# Binder design notes: the exposed tryptophan of a nuclease A inhibitor family protein

The most distinctive feature of this site was a loop tryptophan, a broad aromatic surface with acidic residues around it. The target was a nuclease A inhibitor family protein from *Telluribacter*, and the binder was an 86-residue minibinder. Structures and binding outcomes alike were computed by a model, not measured, so whether any of these designs really binds is unknown.

Target sequence: MVLKEELLPLLDELWYPSESDEPIEFIHVDAADVTLPLTPDSLVKLLSLDPGGRIVEKEPFKFWDGVTTLQDWYDETETERTKRFIRLKEILDNRLTGQQYFEVGEIEVDAYLIGARSEGELAGIKTMIVRT

Starting binder: SNREKIAKLVARIEQLLDYAYRSLDTLTDYPDIRDKYYGLAQEVEYDFNQAKADPEEDTPKTLKKLKAEIENLLIDAEADLAKAQQ

Here is the predicted structure of the unmutated complex.
Amino acid sequence: MVLKEELLPLLDELWYPSESDEPIEFIHVDAADVTLPLTPDSLVKLLSLDPGGRIVEKEPFKFWDGVTTLQDWYDETETERTKRFIRLKEILDNRLTGQQYFEVGEIEVDAYLIGARSEGELAGIKTMIVRT
Amino acid sequence: SNREKIAKLVARIEQLLDYAYRSLDTLTDYPDIRDKYYGLAQEVEYDFNQAKADPEEDTPKTLKKLKAEIENLLIDAEADLAKAQQ
């Protein structure tokens, strides 16, 4: 199954929680001429980002930690959300290699979780995190 | 709407505070852990009652922060309990 088609049902009405609940979108990028692993500079070129902007790479765990752990006090809505995030992570972990996590910006932070789908192709997800 | 966001957060925080107090009350064998986190939950409840009584434009942000504080204290309490039970 095409990765995008596998992910879109999970991403539909799935909100990444922060100070503002934000949608999560699938991303795909042609990376034929890009050296892996990505750096902030190669990410800027790849995604046509503002070259003077703040970019921080973090471990992929930092993206998932708060959304993939079931807690005893979760209600039905929180449990369902967590299960969808767990499934989303499983698909990405099975379909992508060499995943990297980048946070771009300050207060309104674009979060990119990107990995190699095949030679010369990167894919992943993007959301926005509001952090004040 | 802002009112709907506040109402949902208030209801959820009340549920979480109730859960926290009930869960901590069962820790009769671990009074130091119980008392520590009961105190932290009471601090969150005080701030929650202030935010609830005087809503402002940024009240949803404040309530989300307080909800996260309750969730974090529950996580930390479970970790401390697990260590004490080893």
């Amino acid at each position: 199954m095409v990765l995008k088609e596998e992910l879109l049902p999970l991403l539909d009405e799935l909100w990444y929680p922060s100070e503002s609940d934000e949608p999560i979108e699938f991303i795909h990028v042609d990376a034929a001429d890009v050296t892996l692993p990505l750096t902030p500079d190669s990410l800027v070129k790849l995604l046509s980002l503002d070259p003077g902007g703040r970019i921080v790479e973090k471990e992929p765990f930092k993206f998932w930690d708060g959304v993939t752990t079931l807690q005893d006090w979760y209600d039905e809505t929180e449990t369902e959300r967590t299960k969808r995030f767990i499934r989303l992570k499983e698909i990405l972990d099975n379909r992508l290699t060499g995943q990297q996590y980048f946070e771009v910006g300050e207060i309104e932070v674009d979060a990119y979780l990107i990995g190699a789908r095949s030679e010369g192709e990167l894919a992943g997800i993007k959301t926005m995190i509001v952090r004040t | 709407s802002n009112r709907e966001k506040i109402a949902k957060l208030v209801a959820r925080i009340e549920q979480l505070l109730d859960y926290a107090y009930r869960s901590l009350d069962t820790l009769t064998d671990y009074p130091d852990i119980r008392d520590k986190y009961y105190g932290l939950a009471q601090e969150v409840e005080y701030d929650f009652n202030q935010a609830k009584a005087d809503p402002e434009e940024d009240t949803p942000k404040t309530l989300k922060k307080l909800k996260a504080e309750i969730e974090n204290l529950l996580i930390d309490a479970e970790a401390d309990l697990a260590k004490a039970q080893q």

The tryptophan was target Trp73. In the starting model, binder helices 1 and 3 covered it with Leu16, Tyr19, Leu74 and Ile75. Around it, binder Arg12 and several lysines faced the target's Glu19, Asp21, Asp75 and Glu78. Each variant below was compared with the baseline, meaning the best design so far.

## 1. R12T + Y19L + K64H + E78Y

Binder Arg12 made a hydrogen bond to the backbone of target Trp73 and salt bridges with Asp75 and Glu78. Tyr19 lay against Trp73. Lys64 bonded to the backbone of Ser18 and paired with Asp21, while binder Glu78 sat near Asp72, acid facing acid.

Effect on affinity, R12T + Y19L + K64H + E78Y: predicted to be strongly detrimental. The baseline was kept. The model gave no reliable placement for the variant, so no new contacts could be read. Losing the positive charge of Arg12 was one plausible cause, but the four changes were not separated.

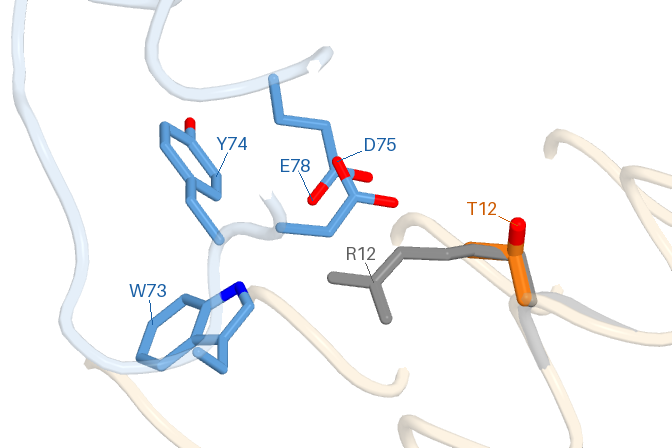
Close-up of R12T laid onto the earlier design's pose, with the old side chain in gray, the new one in orange, and target Trp73, Tyr74, Asp75 and Glu78 in blue. The close-ups each come from a single predicted structure, whose polar contacts are dashed; some don't hold up in repeat predictions, and the text doesn't count them.

## 2. K61R

Binder Lys61, on helix 3, formed a salt bridge with target Glu19 and a hydrogen bond to Thr132. The change to arginine kept the positive charge on a larger side chain.

Introducing K61R into the binder was predicted to raise its affinity for the target, and the variant became the baseline. Arg61 rested against Glu19, but the salt bridge and the bond to Thr132 were no longer seen. The modelled contacts therefore did not explain the gain.

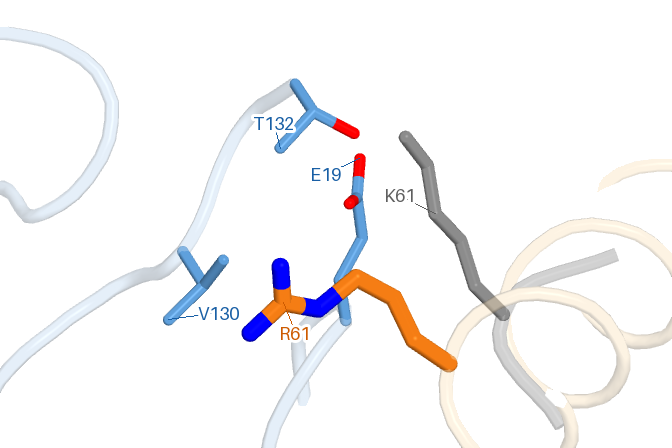
Close-up of K61R with target Glu19, Val130 and Thr132.

## 3. E71D

Binder Glu71, on helix 3, lay against target Trp73 and close to Glu78, which carries the same negative charge. Aspartate kept that charge on a side chain one carbon shorter.

E71D, compared with the baseline, was predicted to reduce affinity for the target by a large margin, and was not carried forward. No trustworthy pose was returned. Since the charge was unchanged, the shorter reach was the likelier problem.

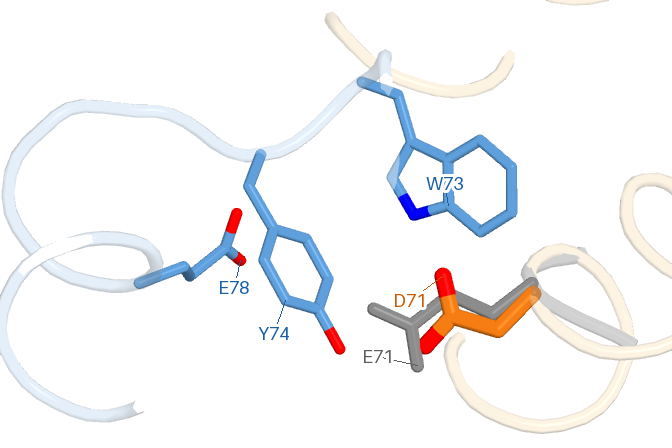
Close-up of E71D laid onto the earlier design's pose, with target Trp73, Tyr74 and Glu78.

## 4. L16F

Binder Leu16, on helix 1, was one of the greasy residues against target Trp73. Phenylalanine put a bulkier aromatic ring there.

Effect on affinity, L16F: predicted to be detrimental. The baseline stayed as it was. Phe16 still touched Trp73, but Lys64 lost its hydrogen bond to the backbone of Ser18, and Glu71 lost its contact with Trp73. The larger ring may have disturbed the fit between the two surfaces.

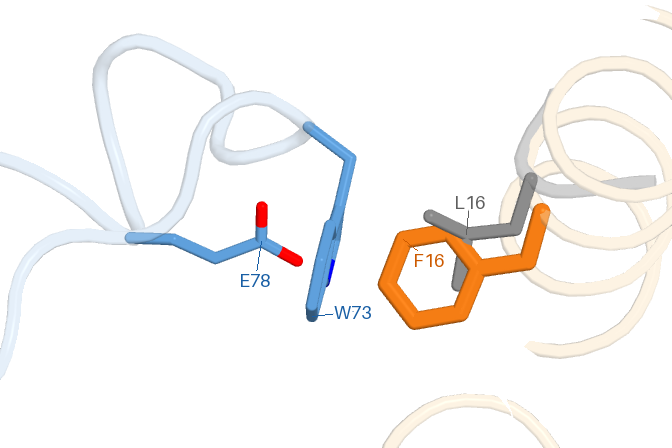
Close-up of L16F with target Trp73 and Glu78.

## 5. L66F

Binder Leu66, on helix 3, had no lasting contact with the target. The change swapped one hydrophobic side chain for a larger, aromatic one.

Introducing L66F into the binder was predicted to keep its affinity for the target about the same, so it was not adopted. Phe66 made no lasting target contact either, which fits a position outside the interface.

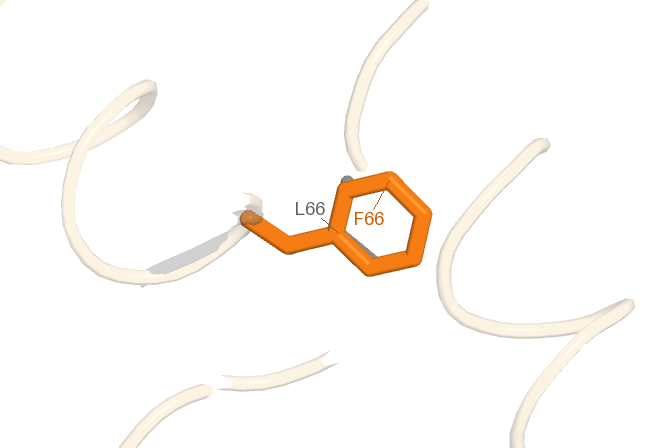
Close-up of L66F, where no target residue is close enough to be drawn.

## 6. K67E

Binder Lys67, on helix 3, formed a salt bridge with target Glu78. Glutamate reversed its charge.

K67E, compared with the baseline, was predicted to reduce affinity for the target severely, and the baseline was retained. Glu67 now sat near Glu78 with a matching negative charge. Arg12 also lost its contacts with Asp75, and Arg61 its contact with Glu19. Repulsion between the two acids was the probable cause.

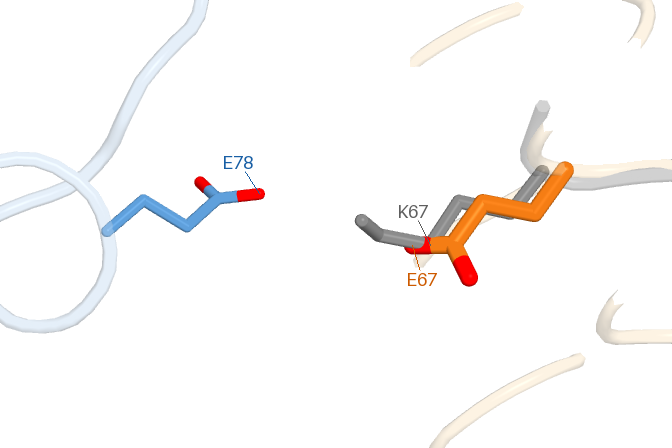
Close-up of K67E with target Glu78.

## 7. L74K

Binder Leu74, on helix 3, lay against target Trp73. Lysine brought a long, charged side chain to that hydrophobic contact.

Effect on affinity, L74K: predicted to be detrimental. The variant was dropped. Lys74 still touched Trp73, so contact alone was not enough; a charged group was probably a poorer partner than leucine for this aromatic surface.

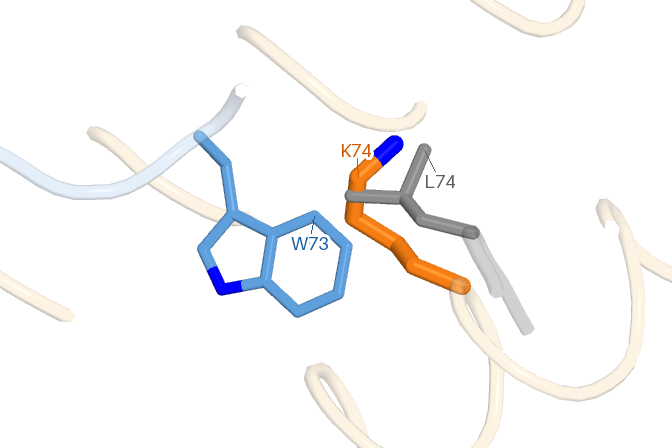
Close-up of L74K with target Trp73.

## 8. R61Y + K64R + K65R + E71W

Binder Arg61 and Lys65 both rested against target Glu19. Lys64 touched Glu19, bonded to the backbone of Ser18 and paired with Asp21. Glu71 lay against Trp73.

Introducing R61Y + K64R + K65R + E71W into the binder was predicted to lower its affinity for the target greatly, leaving the baseline in place. Trp71 reached Trp73, Tyr74 and Glu78, and Arg64 kept its pairing with Asp21. However, Tyr61 made only slight contact with Glu19 and Thr132, and Arg65 made none that lasted. The weakened hold on Glu19 may have contributed, though no single change could be blamed.

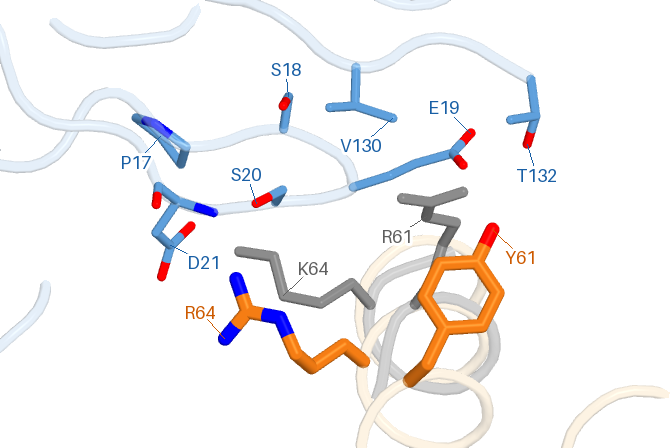
Close-up of K64R and R61Y with target Pro17, Ser18, Glu19, Ser20, Asp21, Val130 and Thr132.

## 9. A68L

Binder Ala68, on helix 3, had no lasting contact with the target. Leucine offered a larger hydrophobic side chain.

A68L, compared with the baseline, was predicted to enhance affinity for the target, and it was carried forward. Leu68 now lay against target Ser18 and Glu19. The added bulk probably let it reach a surface that alanine could not.

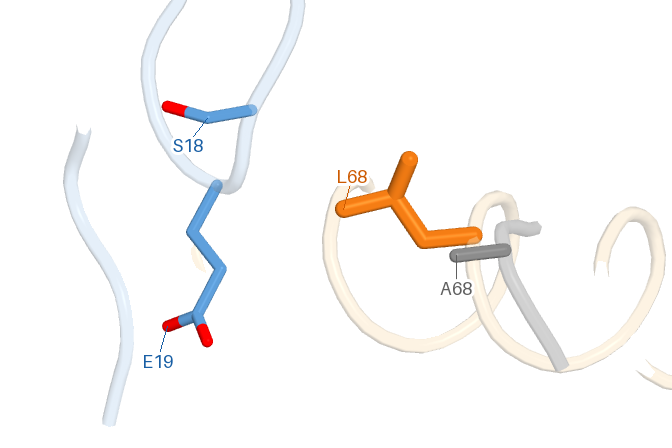
Close-up of A68L with target Ser18 and Glu19.

## 10. K65R + K67R + E71S + L74V

Binder Lys65 touched target Glu19 and bonded to Thr132, and Lys67 paired with Glu78. Glu71 and Leu74 both lay against Trp73.

Effect on affinity, K65R + K67R + E71S + L74V: predicted to be detrimental. The baseline did not change. Arg65 kept Glu19 but not Thr132, and Arg67 paired with Asp21 instead of Glu78. Ser71 and Val74 still touched Trp73. Lys64 lost its bond to the Ser18 backbone, and Leu68 its contact with Glu19. The rearranged polar contacts may have cost more than they gained, but the changes were not tested apart.

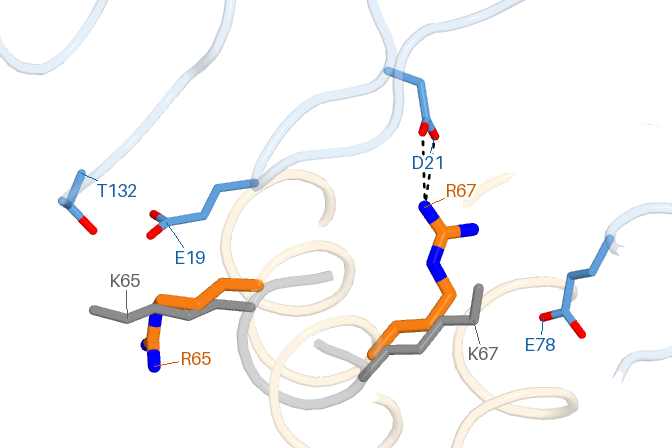
Close-up of K65R and K67R with target Glu19, Asp21, Glu78 and Thr132.

## 11. R12M + K67G + E71Q + I75K

Binder Arg12 bonded to the backbone of target Trp73 and paired with Asp75 and Glu78; Lys67 also paired with Glu78. Glu71 lay against Trp73, and Ile75 against Gln71 and Trp73.

Introducing R12M + K67G + E71Q + I75K into the binder was predicted to lower its affinity for the target drastically, and the variant was discarded. The model did not settle on a dependable pose. Removing two positive charges from an acidic area was a likely contributor, with the individual shares unknown.

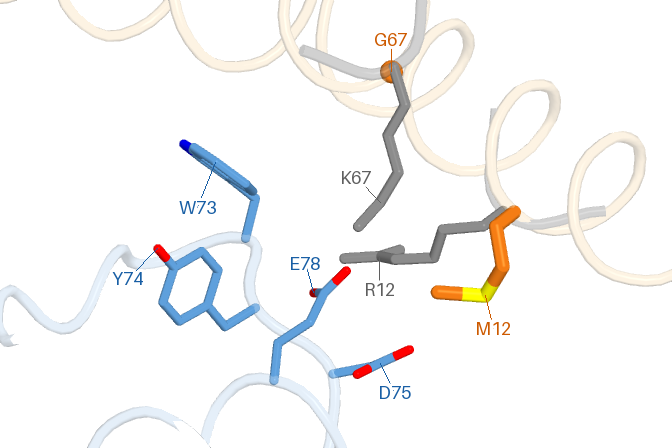
Close-up of R12M and K67G laid onto the earlier design's pose, with target Trp73, Tyr74, Asp75 and Glu78.

## 12. E69D

Binder Glu69, on helix 3, had no lasting target contact. Aspartate kept its charge and shortened it.

E69D, compared with the baseline, was predicted to preserve affinity for the target, and the baseline stood. Asp69 also stayed clear of the target. Arg61 lost its contact with Glu19 and Lys65 its bond to Thr132, yet the prediction hardly moved; the contacts did not explain why.

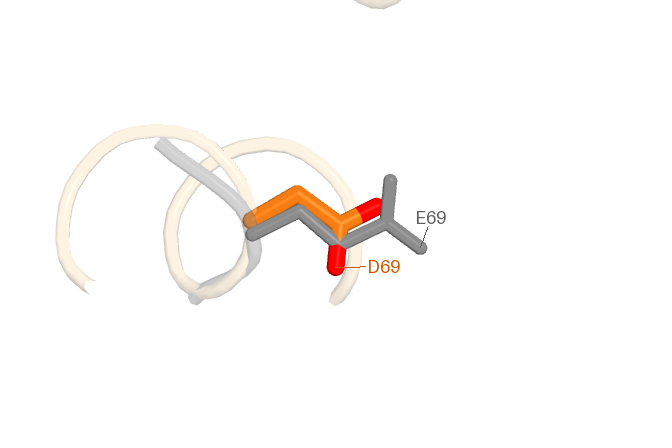
Close-up of E69D, where no target residue is close enough to be drawn.

## 13. E71D

This repeated the change of variant 3, now with Leu68 in the baseline. Binder Glu71 again lay against target Trp73, near Glu78.

Effect on affinity, E71D: predicted to be strongly detrimental. The baseline was unchanged. Once more there was no reliable pose, and the shorter side chain remained the simplest explanation.

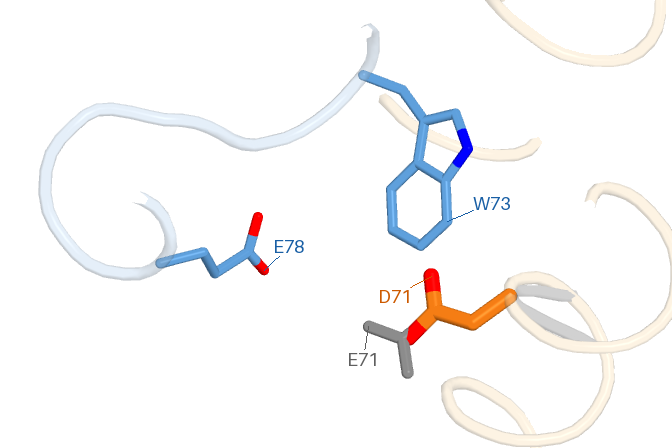
Close-up of E71D laid onto the earlier design's pose, with target Trp73 and Glu78.

## 14. N2R + T62I + L66F + E78K

Binder Asn2, Thr62 and Leu66 had no lasting target contacts. Binder Glu78 sat near target Asp72, two negative charges together.

Introducing N2R + T62I + L66F + E78K into the binder was predicted to raise its affinity for the target, and all four changes entered the baseline. Lys78 formed a salt bridge with Asp72 and a hydrogen bond to Gln71. Arg61 now paired with Glu19 and bonded to Thr132. Replacing a repulsion with an attraction at position 78 was a plausible source of the gain, though the set was not dissected.

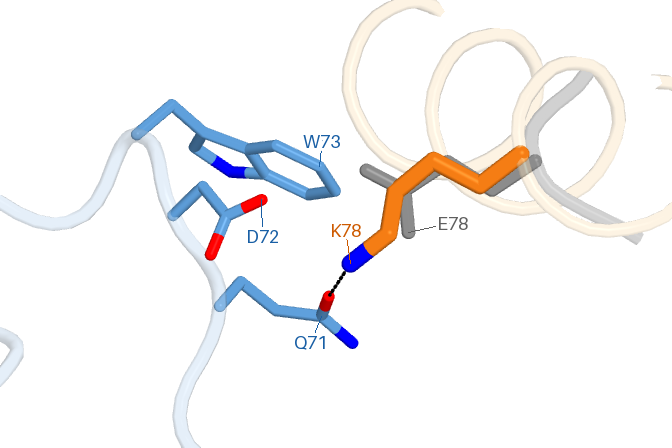
Close-up of E78K with target Gln71, Asp72 and Trp73.

## 15. E71P

Binder Glu71 still lay against target Trp73, close to Glu78. Proline removed its charge and placed a rigid residue within helix 3.

E71P, compared with the baseline, was predicted to reduce affinity for the target heavily, and it was not kept. Pro71 touched Trp73, but Lys65 lost its bond to the Thr132 backbone and Lys67 its salt bridge with Glu78. Proline fits poorly inside helices, so a disturbed helix was the likely reason.

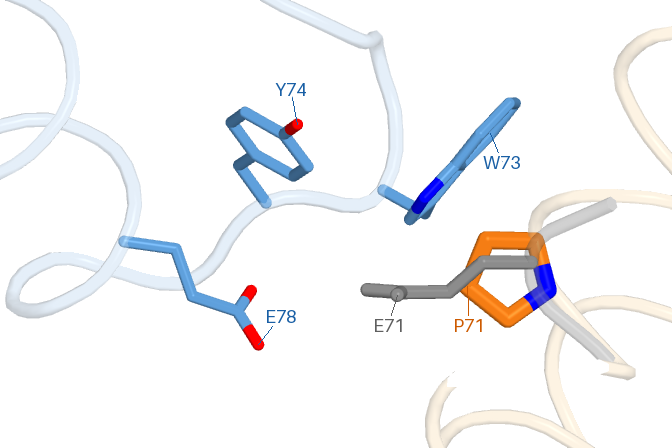
Close-up of E71P with target Trp73, Tyr74 and Glu78.

## 16. R12Q + Y19I + R61M + E71S

Binder Arg12 held the Trp73 backbone, Asp75 and Glu78 of the target. Tyr19 and Glu71 lay against Trp73, while Arg61 paired with Glu19 and bonded to Thr132.

Effect on affinity, R12Q + Y19I + R61M + E71S: predicted to be strongly detrimental. The baseline remained. Gln12 had no lasting contact, Met61 kept only Glu19, and Ser71 scarcely met Trp73, although Ile19 still covered it. Losing two positive charges beside acidic residues probably hurt, but the changes came together.

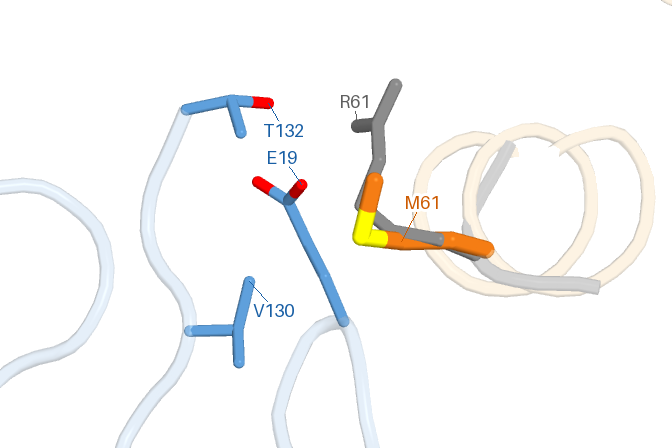
Close-up of R61M with target Glu19, Val130 and Thr132.

## The final design

The best design was the baseline set by variant 14, combining K61R, A68L, N2R, T62I, L66F and E78K. Its predicted affinity was far better than that of the starting binder.

Final binder: SRREKIAKLVARIEQLLDYAYRSLDTLTDYPDIRDKYYGLAQEVEYDFNQAKADPEEDTPRILKKFKLEIENLLIDAKADLAKAQQ

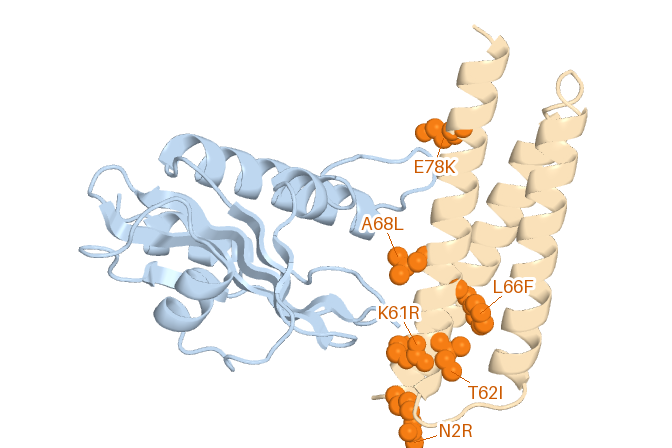
The whole final complex, with the target in pale blue, the binder in pale orange, and the side chains that differ from the start as orange spheres.

## What this target wants from a binder

The predictions favored a hydrophobic cover over target Trp73, with positive charge around it. Leucine was preferred at binder positions 16 and 74: phenylalanine at 16 and lysine at 74 each did worse alone. Tyr19 and Ile75 also covered Trp73, but were changed only in groups.

Position 67 needed a positive charge facing target Glu78, and glutamate there was costly. Arg12 appeared important for Trp73, Asp75 and Glu78, since every variant lacking it fared far worse, always alongside other changes. Lys64 and Lys65 served Ser18, Glu19, Asp21 and Thr132; their replacements were likewise never isolated.

Arginine was favored over lysine at 61, and leucine over alanine at 68. Lysine at 78 suited Asp72, with its separate contribution unproven. Glu71 was best left alone: aspartate and proline both failed singly, even though glutamate sat near an acid. Positions 66 and 69 tolerated similar residues.

The main things to avoid were acids facing target Glu78, charge in the leucine contact with Trp73, and proline within helix 3.